Mutating a nanobody against a phage tail protein

The target was a phage tail protein from Enterobacteriaceae, possibly a single domain of it: MENYYYSPKENIFYPTSIRRLYEQANSWPSECTPVSDAIFEEFSDIPKGKQRIVGKDGMPALIDIPIKE

The starting binder was a nanobody, numbered sequentially along its chain: QVQLVESGGGSVQAGGSLRLSCAASGTTSSIYMMGWFRQAPGKEREGVAALFTNSGATYYADSVKGRFTVSLDNAKNTVYLQMNSLKPEDTALYYCAAIALVRRRGGARDVKAYWGQGTQVTVSA

In silico complex, binder last:
Amino acid sequence: MENYYYSPKENIFYPTSIRRLYEQANSWPSECTPVSDAIFEEFSDIPKGKQRIVGKDGMPALIDIPIKE
Amino acid sequence: QVQLVESGGGSVQAGGSLRLSCAASGTTSSIYMMGWFRQAPGKEREGVAALFTNSGATYYADSVKGRFTVSLDNAKNTVYLQMNSLKPEDTALYYCAAIALVRRRGGARDVKAYWGQGTQVTVSA
């Protein structure tokens, strides 16, 4: 049982622990996949100068934020 | 960054009533749903009731509909669960949950659940 799901449509991680409540409230994302703790930790703790996007495979990826001013 | 403190649990006879409270503190502006879960010995944790803080919409498990009422005091950031017509099968450890949309660096957002320590409800026949 994975602790997190990733929704590529929203680019959002959801904790598995609330899934049943969200399903009962008709609010659980329809297109999401369970992910390892390692994936969650890597892509939720985003380094300075980076942003998270949805990668081509439907998994999170990090890219550089354009340099401001 | 959200702390939840439950109170109001206890022992009652079947047919009785209890009112649970859950006070939220910390960065509570990001909370968009609050709710109650319960876990009886030897059973999986189940959702009992939820309230969406923006719309006021509520949801209840079928087993508690008509007997339990969830409500929110926005001024106190406190959610309540009024439990009427209690049955022995309602005996469980009741947990408050708060669901927030948290910000990540670079503009990303994630859903995070915060949990209370639980308050025991015991209903004797």
């Amino acid at each position: 049982m994975e602790n997190y799901y990733y929704s590529p449509k929203e680019n959002i991680f959801y904790p598995t622990s609330i899934r049943r409540l969200y399903e009962q409230a008709n609010s659980w994302p329809s297109e999401c996949t369970p992910v390892s703790d390692a994936i969650f930790e890597e892509f939720s703790d985003i380094p300075k100068g980076k942003q998270r996007i949805v990668g081509k495979d439907g998994m999170p990826a990090l890219i550089d934020i354009p340099i401001k001013e | 960054q959200v702390q939840l403190v439950e109170s109001g649990g206890g022992s009652v006879q079947a047919g009785g009533s209890l009112r649970l409270s859950c006070a939220a503190s910390g960065t509570t502006s990001s909370i968009y749903m609050m709710g109650w879960f319960r876990q009886a010995p030897g059973k999986e944790r189940e959702g009992v009731a939820a309230l969406f803080t923006n719309s006021g919409a509520t949801y209840y498990a079928d087993s508690v509909k008509g007997r339990f009422t969830v409500s929110l005091d926005n001024a106190k950031n406190t959610v309540y669960l009024q439990m009427n017509s209690l049955k022995p099968e309602d005996t469980a450890l009741y947990y408050c949950a708060a669901i927030a949309l948290v910000r990540r660096r670079g503009g990303a957002r994630d859903v995070k659940a915060y949990w209370g320590q639980g308050t025991q409800v015991t209903v004797s026949a």

Every structure and binding effect here came from a model's predictions, and none was measured.

In the mutant with Y32M, G106K and D110Y, the predicted interaction with the target was greatly weakened. The binder's Tyr32, in CDR1, had hydrogen-bonded to target Tyr22, while its Gly106, in CDR3, only grazed the target. Asp110, also in CDR3, had made a salt bridge with target Arg52 and a hydrogen bond to the backbone of Phe13. The mutant had no reliable pose, and although lost polar contacts were a plausible cause, no single mutation could be blamed.

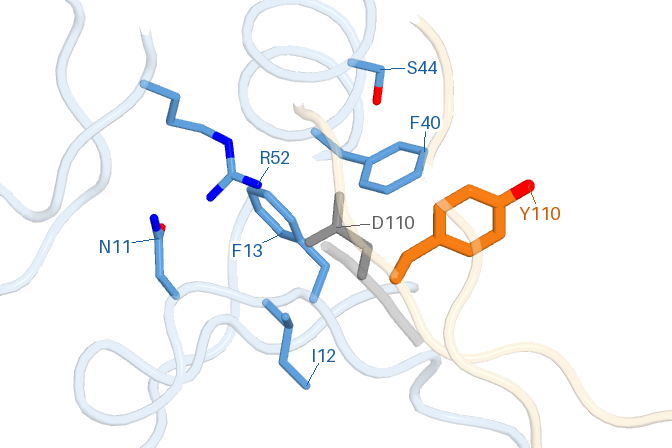
D110Y near target Phe13 and Arg52, with the old side chain in gray, the new one in orange and target residues in blue. Here and below, any dashes link polar atoms that lie close in one sampled model; some don't hold up in repeat predictions, and the text doesn't count them.

Applied to the incumbent, still the starting design, D110E strongly disfavored predicted binding. Glutamate kept the negative charge but added a methylene group, and the complex could no longer be placed with confidence. Charge alone was evidently insufficient: aspartate's shorter reach probably let it meet target Arg52 and the Phe13 backbone together.

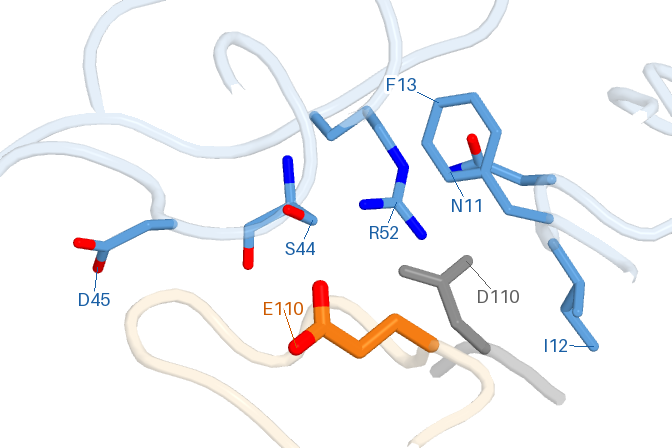
D110E with target Phe13, Ser44 and Arg52.

The modelled interaction of the mutant with Y32F and A108P lost much strength against the incumbent, and its pose was uncertain. Phenylalanine lacked the hydroxyl for bonding to target Tyr22. Proline constrained CDR3 where the binder's Ala108 had rested against target Arg52. Either change could have been responsible.

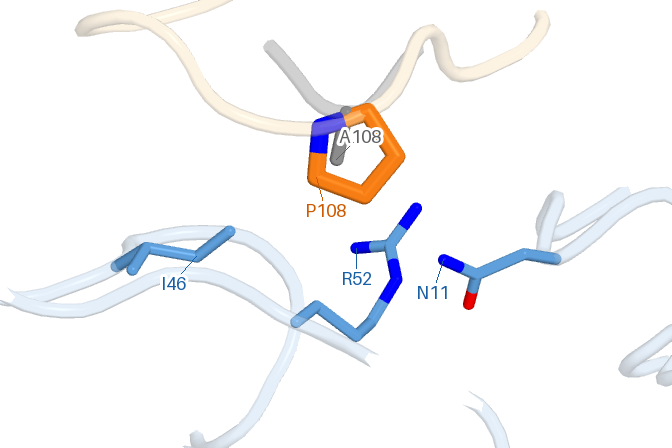
A108P with target Asn11, Ile46 and Arg52.

Carrying Y59T and A113V, the nanobody was predicted to bind more strongly, and it became the incumbent. In CDR2, Tyr59 had touched target Gln24 and Ala25, whereas threonine kept only Ala25. In CDR3, Ala113 had scarcely reached the target, but valine settled against its Pro15 and Ile18. That added hydrophobic contact was the likelier source of the gain, though the mutations were not separated.

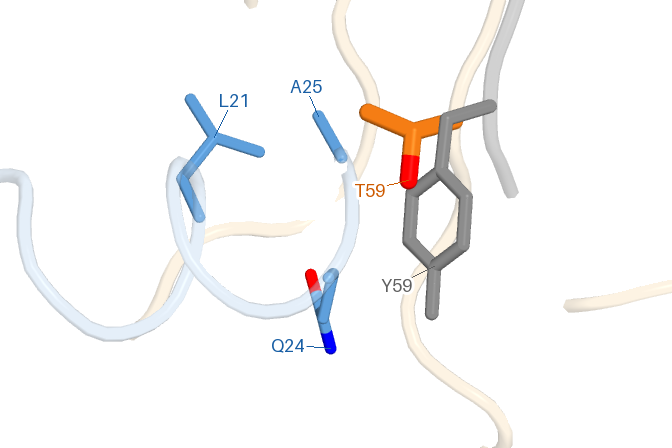
Y59T with target Leu21, Gln24 and Ala25.

In the D110M mutant, the computed interaction was greatly weakened, leaving no trustworthy pose. Methionine offered neither a charge for target Arg52 nor a good acceptor for the Phe13 backbone, so nonpolar bulk apparently could not replace aspartate.

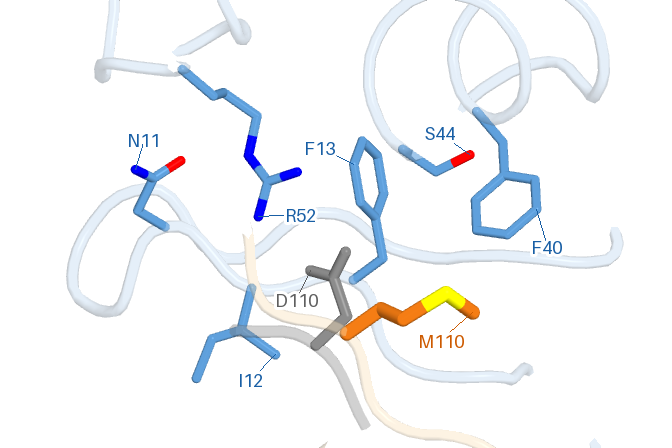
D110M with target Phe13, Phe40 and Arg52.

Applied to the incumbent, F52N and V111I disfavored predicted binding. The binder's Phe52, in CDR2, had leaned on target Ala25, and asparagine found no lasting partner. In CDR3, isoleucine kept Val111's backbone hydrogen bond with target Phe13 and its contacts with Tyr14 and Pro15, and also reached Ile12. The extra contact did not yield a net gain, and the loss could have come from either site.

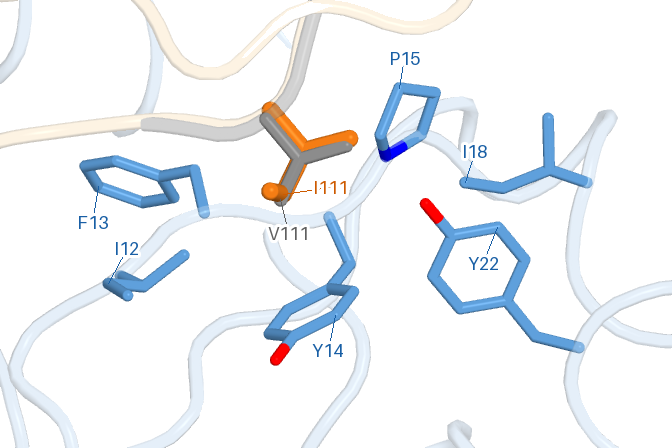
V111I with target Ile12, Phe13, Tyr14 and Pro15.

The modelled interaction of the mutant with A50F and V113Y kept about the incumbent's strength. The pose changed, however. The binder's Ala50, in CDR2, had touched target Leu21, while phenylalanine made no steady contact. Tyr113 gave up target Pro15 and Ile18 and only brushed Leu21. The large rings may not have fitted the original arrangement, and the incumbent was retained.

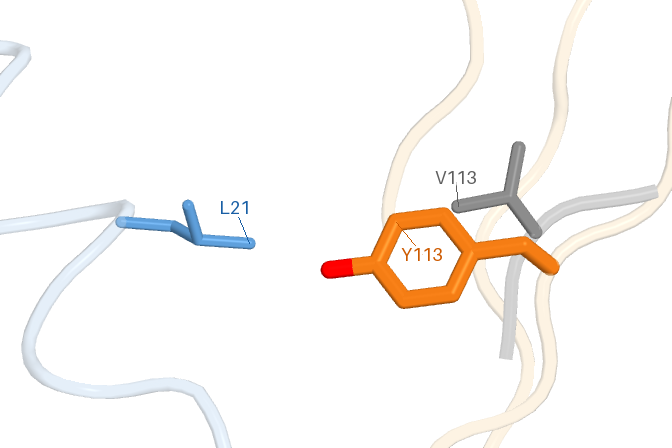
V113Y near target Leu21, with the old binder laid onto the new pose.

Carrying A50G, R104T and A108F, the binder was expected to be far weaker, and it had no dependable pose. Glycine removed the methyl group that met target Leu21, threonine shortened the CDR3 side chain lying against target Ser44, and phenylalanine put a large ring beside target Arg52. Their effects could not be disentangled.

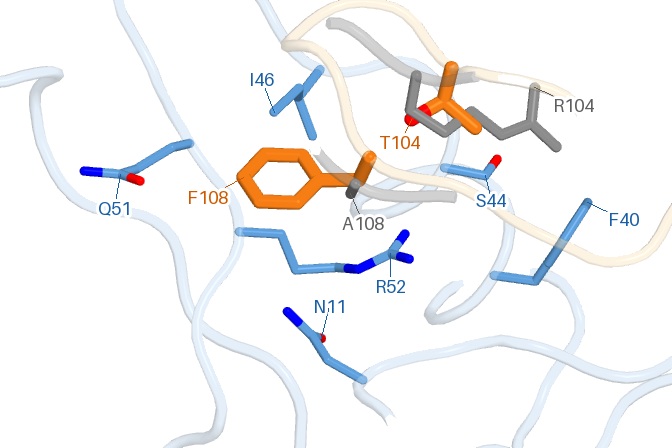
A108F and R104T with target Ser44, Ile46 and Arg52.

In the R104V mutant, the predicted interaction was greatly weakened. The binder's arginine had lain against target Ser44, whereas valine only skimmed Ser44, Ile46 and Arg52. A short, branched side chain seemed a poor substitute for a long, flexible one, although this modest change in contacts did not fully explain so large a loss.

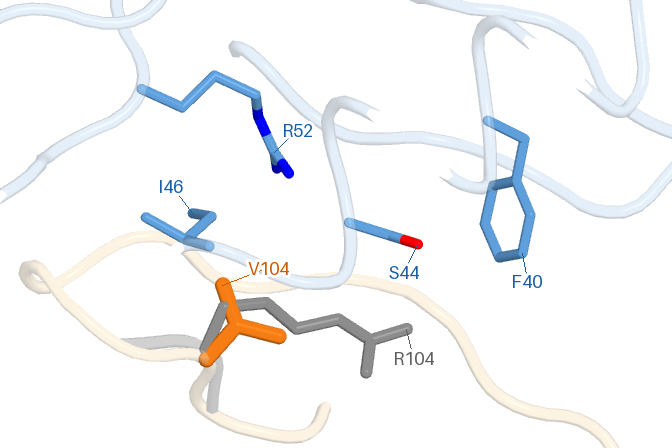
R104V with target Phe40, Ser44, Ile46 and Arg52.

Applied to the incumbent, T59S, D110I and V113L strongly disfavored computed binding, and the pose became unreliable. Serine trimmed the side chain facing target Ala25, and leucine reshaped the one against Pro15 and Ile18. Isoleucine could make neither of Asp110's polar bonds, which made it the leading suspect given the earlier single mutations there.

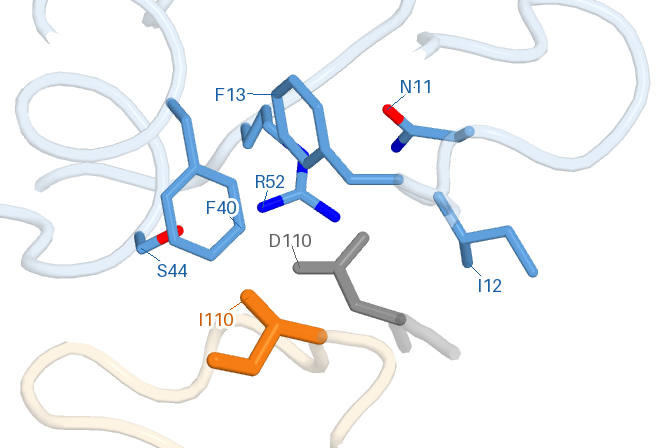
D110I with target Phe13, Phe40 and Arg52.

The predicted interaction of the mutant with M33Y and A108E lost much strength against the incumbent. The binder's Met33, in CDR1, had fitted against target Leu21 and Tyr22, where a rigid ring might be harder to accommodate. Glutamate at 108 could in principle have paired with target Arg52, but no credible pose emerged to support that.

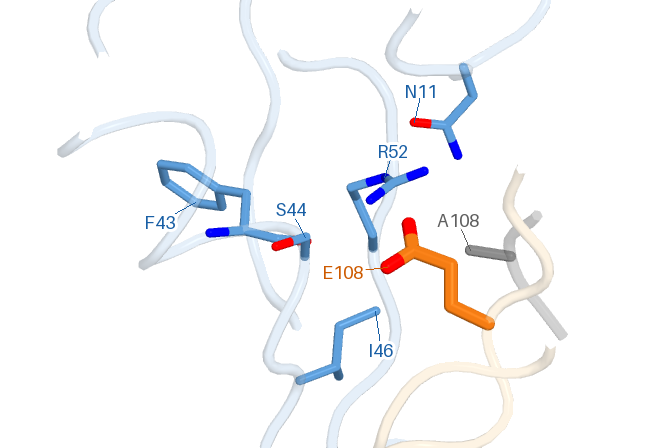
A108E near target Ser44, Ile46 and Arg52, with the mutant laid onto the earlier design's pose.

Carrying F52D, the binder was predicted to be far weaker and could not be positioned reliably. A carboxylate replaced the ring that had touched target Ala25. Bringing a charge to this nonpolar contact may have cost hydration without supplying a compensating partner.

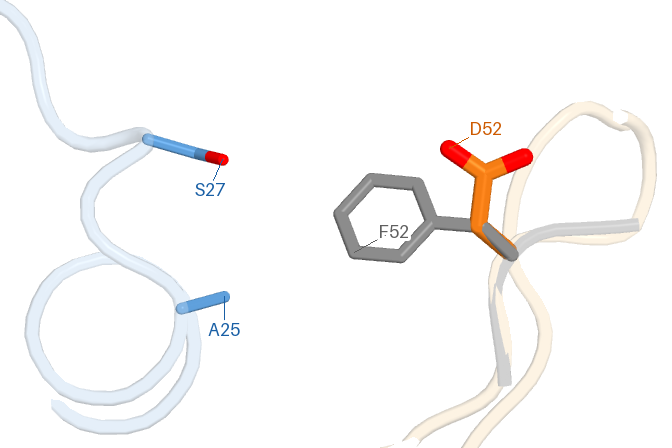
F52D near target Ala25 and Ser27, with the mutant laid onto the earlier design's pose.

In the mutant with D110S and V111T, the modelled interaction was greatly weakened, with no settled pose. Serine could not sustain the salt bridge to target Arg52. Threonine kept valine's shape but brought a hydroxyl to the contact with target Tyr14 and Pro15. Losing Asp110 might have been enough, so threonine's effect remained unknown.

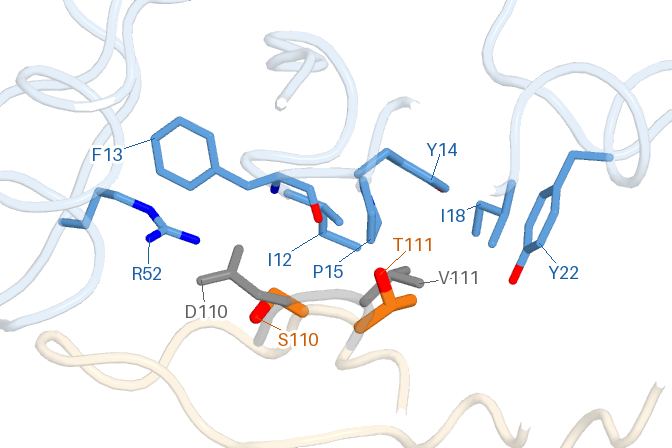
V111T and D110S near target Phe13, Tyr14, Pro15 and Arg52, with the mutant laid onto the earlier design's pose.

Applied to the incumbent, T28I, M33R and R109L strongly disfavored predicted binding and left the pose in doubt. The binder's Thr28, in CDR1, had no regular contact, and its Arg109, in CDR3, had bonded to target Arg52 through backbone atoms that leucine also has. Placing arginine's charge against target Leu21 and Tyr22 was the more obvious mismatch, but it was not tested alone.

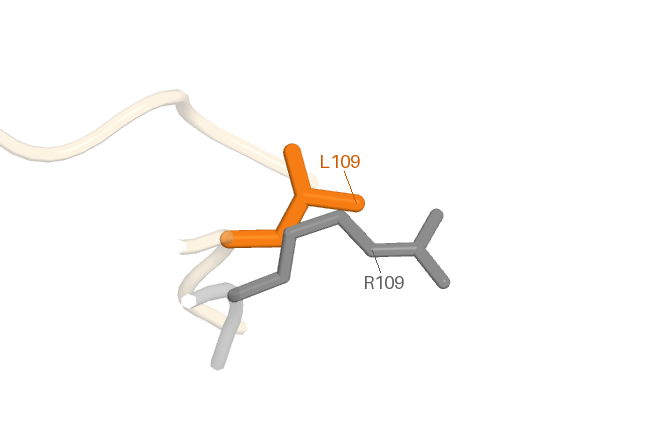
R109L, with the mutant laid onto the earlier design's pose and no target residue close enough to draw.

The computed interaction of the mutant with T59F and A108G lost much strength against the incumbent, and no convincing pose was found. Phenylalanine returned a ring to the site facing target Ala25, where tyrosine had been accommodated. Glycine removed the methyl against target Arg52 and may have loosened CDR3, making it the somewhat likelier cause.

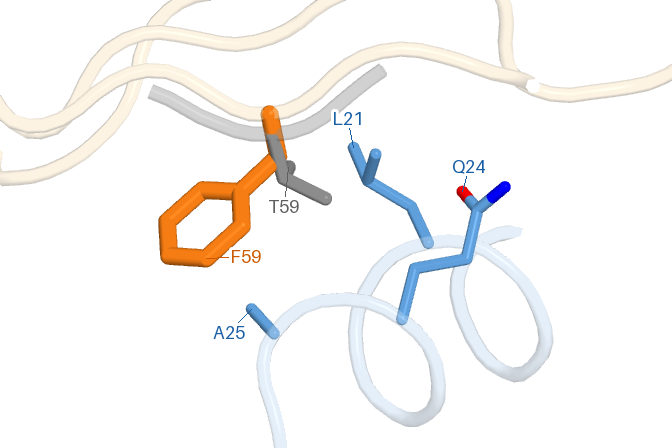
T59F with target Leu21, Gln24 and Ala25.

Carrying Y32H, the nanobody was predicted to be a stronger binder, and it became the incumbent. Histidine kept the hydrogen bond to target Tyr22 while shedding tyrosine's broader contact with that residue. A smaller polar ring may have made the bond more comfortably, but the contacts alone did not explain the gain.

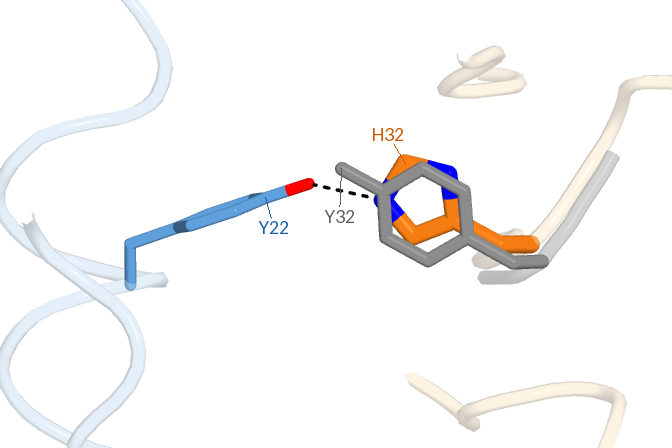
Y32H with target Tyr22.

In the mutant with T59S and V113L, the predicted interaction was weakened. The binder's Thr59 by now rested on target Leu21; serine kept that contact and added hydrogen bonds to the Leu21 backbone and Gln24. Leucine at 113 held target Ile18 but lost Pro15. Elsewhere, binder Phe52 gained target Tyr22 and Ser27, while binder Met33 lost Leu21. The lost hydrophobic contacts perhaps outweighed the additions.

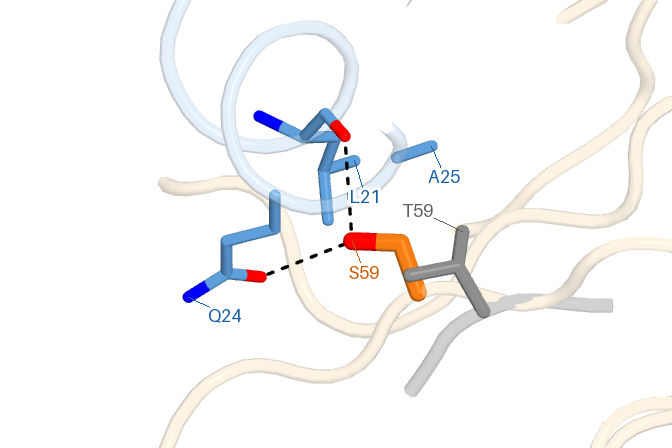
T59S with target Leu21, Gln24 and Ala25.

Applied to the incumbent, F52G, T53V and T59Y favored predicted binding, and all three CDR2 mutations were carried forward. Glycine gave up the contact with target Ala25, position 53 had no steady contact before or after, and the binder's framework Phe37 lost target Leu21. The restored Tyr59, however, spanned target Leu21, Gln24 and Ala25. Removing the ring at 52 may have given it room, though no mutation was isolated. Phe52 itself was evidently dispensable in this setting.

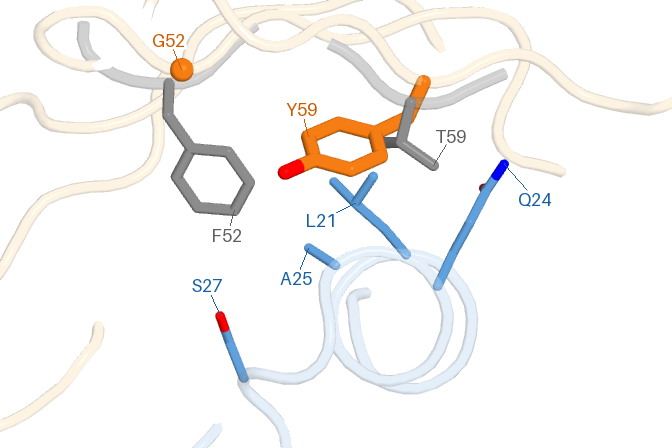
T59Y and F52G with target Leu21, Gln24, Ala25 and Ser27.

The modelled interaction of the mutant with A50I, R105N and V113A lost much strength against the incumbent. Isoleucine still touched target Leu21. In CDR3, asparagine kept Arg105's contact and backbone hydrogen bond with target Ile46 but no longer reached Pro47 or Lys48, and alanine largely withdrew from target Pro15 and Ile18. Binder Tyr59 lost Leu21, and the backbone of binder Tyr60 lost its bond to target Gln24. Binder Phe37 regained Leu21 and binder Glu44 formed a salt bridge with target Arg20, apparently without making up the difference.

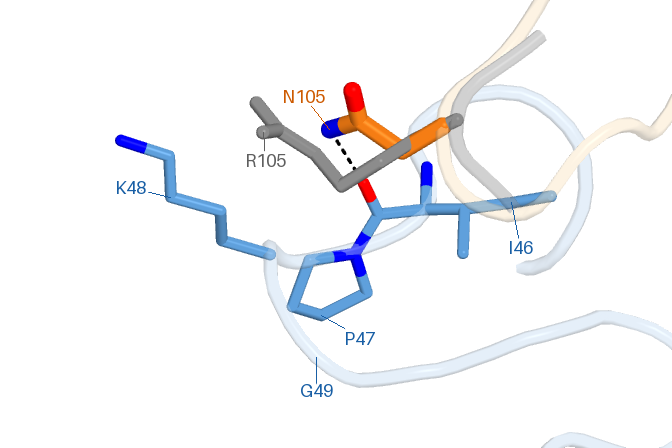
R105N with target Ile46, Pro47, Lys48 and Gly49.

The best design carried Y32H, F52G, T53V and A113V, with position 59 back at its original tyrosine. It had a confidently modelled interface and far stronger predicted binding than the start.

Its sequence was: QVQLVESGGGSVQAGGSLRLSCAASGTTSSIHMMGWFRQAPGKEREGVAALGVNSGATYYADSVKGRFTVSLDNAKNTVYLQMNSLKPEDTALYYCAAIALVRRRGGARDVKVYWGQGTQVTVSA

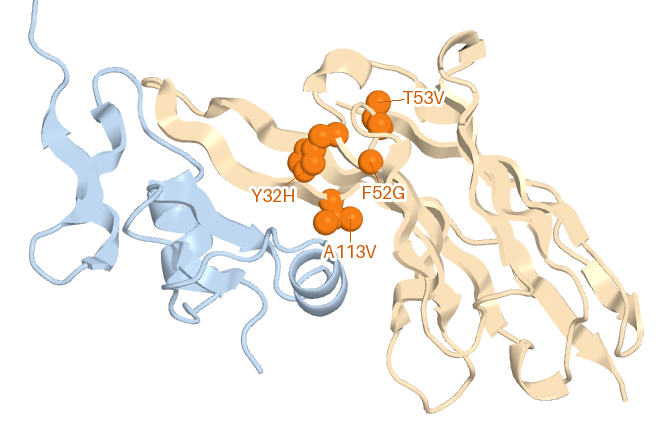
The final complex, with the target in pale blue, the binder in pale orange and side chains that differ from the start as orange spheres.

Overall, the predictions favored a precisely fitted CDR3. They called for aspartate at binder position 110, joining target Arg52 and the Phe13 backbone, and a long arginine at 104 against target Ser44. On evidence from combined mutations, they also favored Arg105 along target Ile46 to Lys48, a small Ala108 beside target Arg52, and valines at 111 and 113 over the patch of target Tyr14, Pro15 and Ile18. The binder's Ile99, never varied, touched target Ile18 and Tyr22.

Along the target's stretch from Leu21 to Ala25, the predictions favored a hydrogen-bonding histidine at binder position 32, nonpolar Met33 and Ala50 against Leu21, and Tyr59 accompanied by Gly52 and Val53. They argued most clearly against replacing Asp110, even with glutamate, shortening Arg104 to valine, or putting aspartate at 52. Changes at 33 and 108 also fared badly, though always alongside other mutations.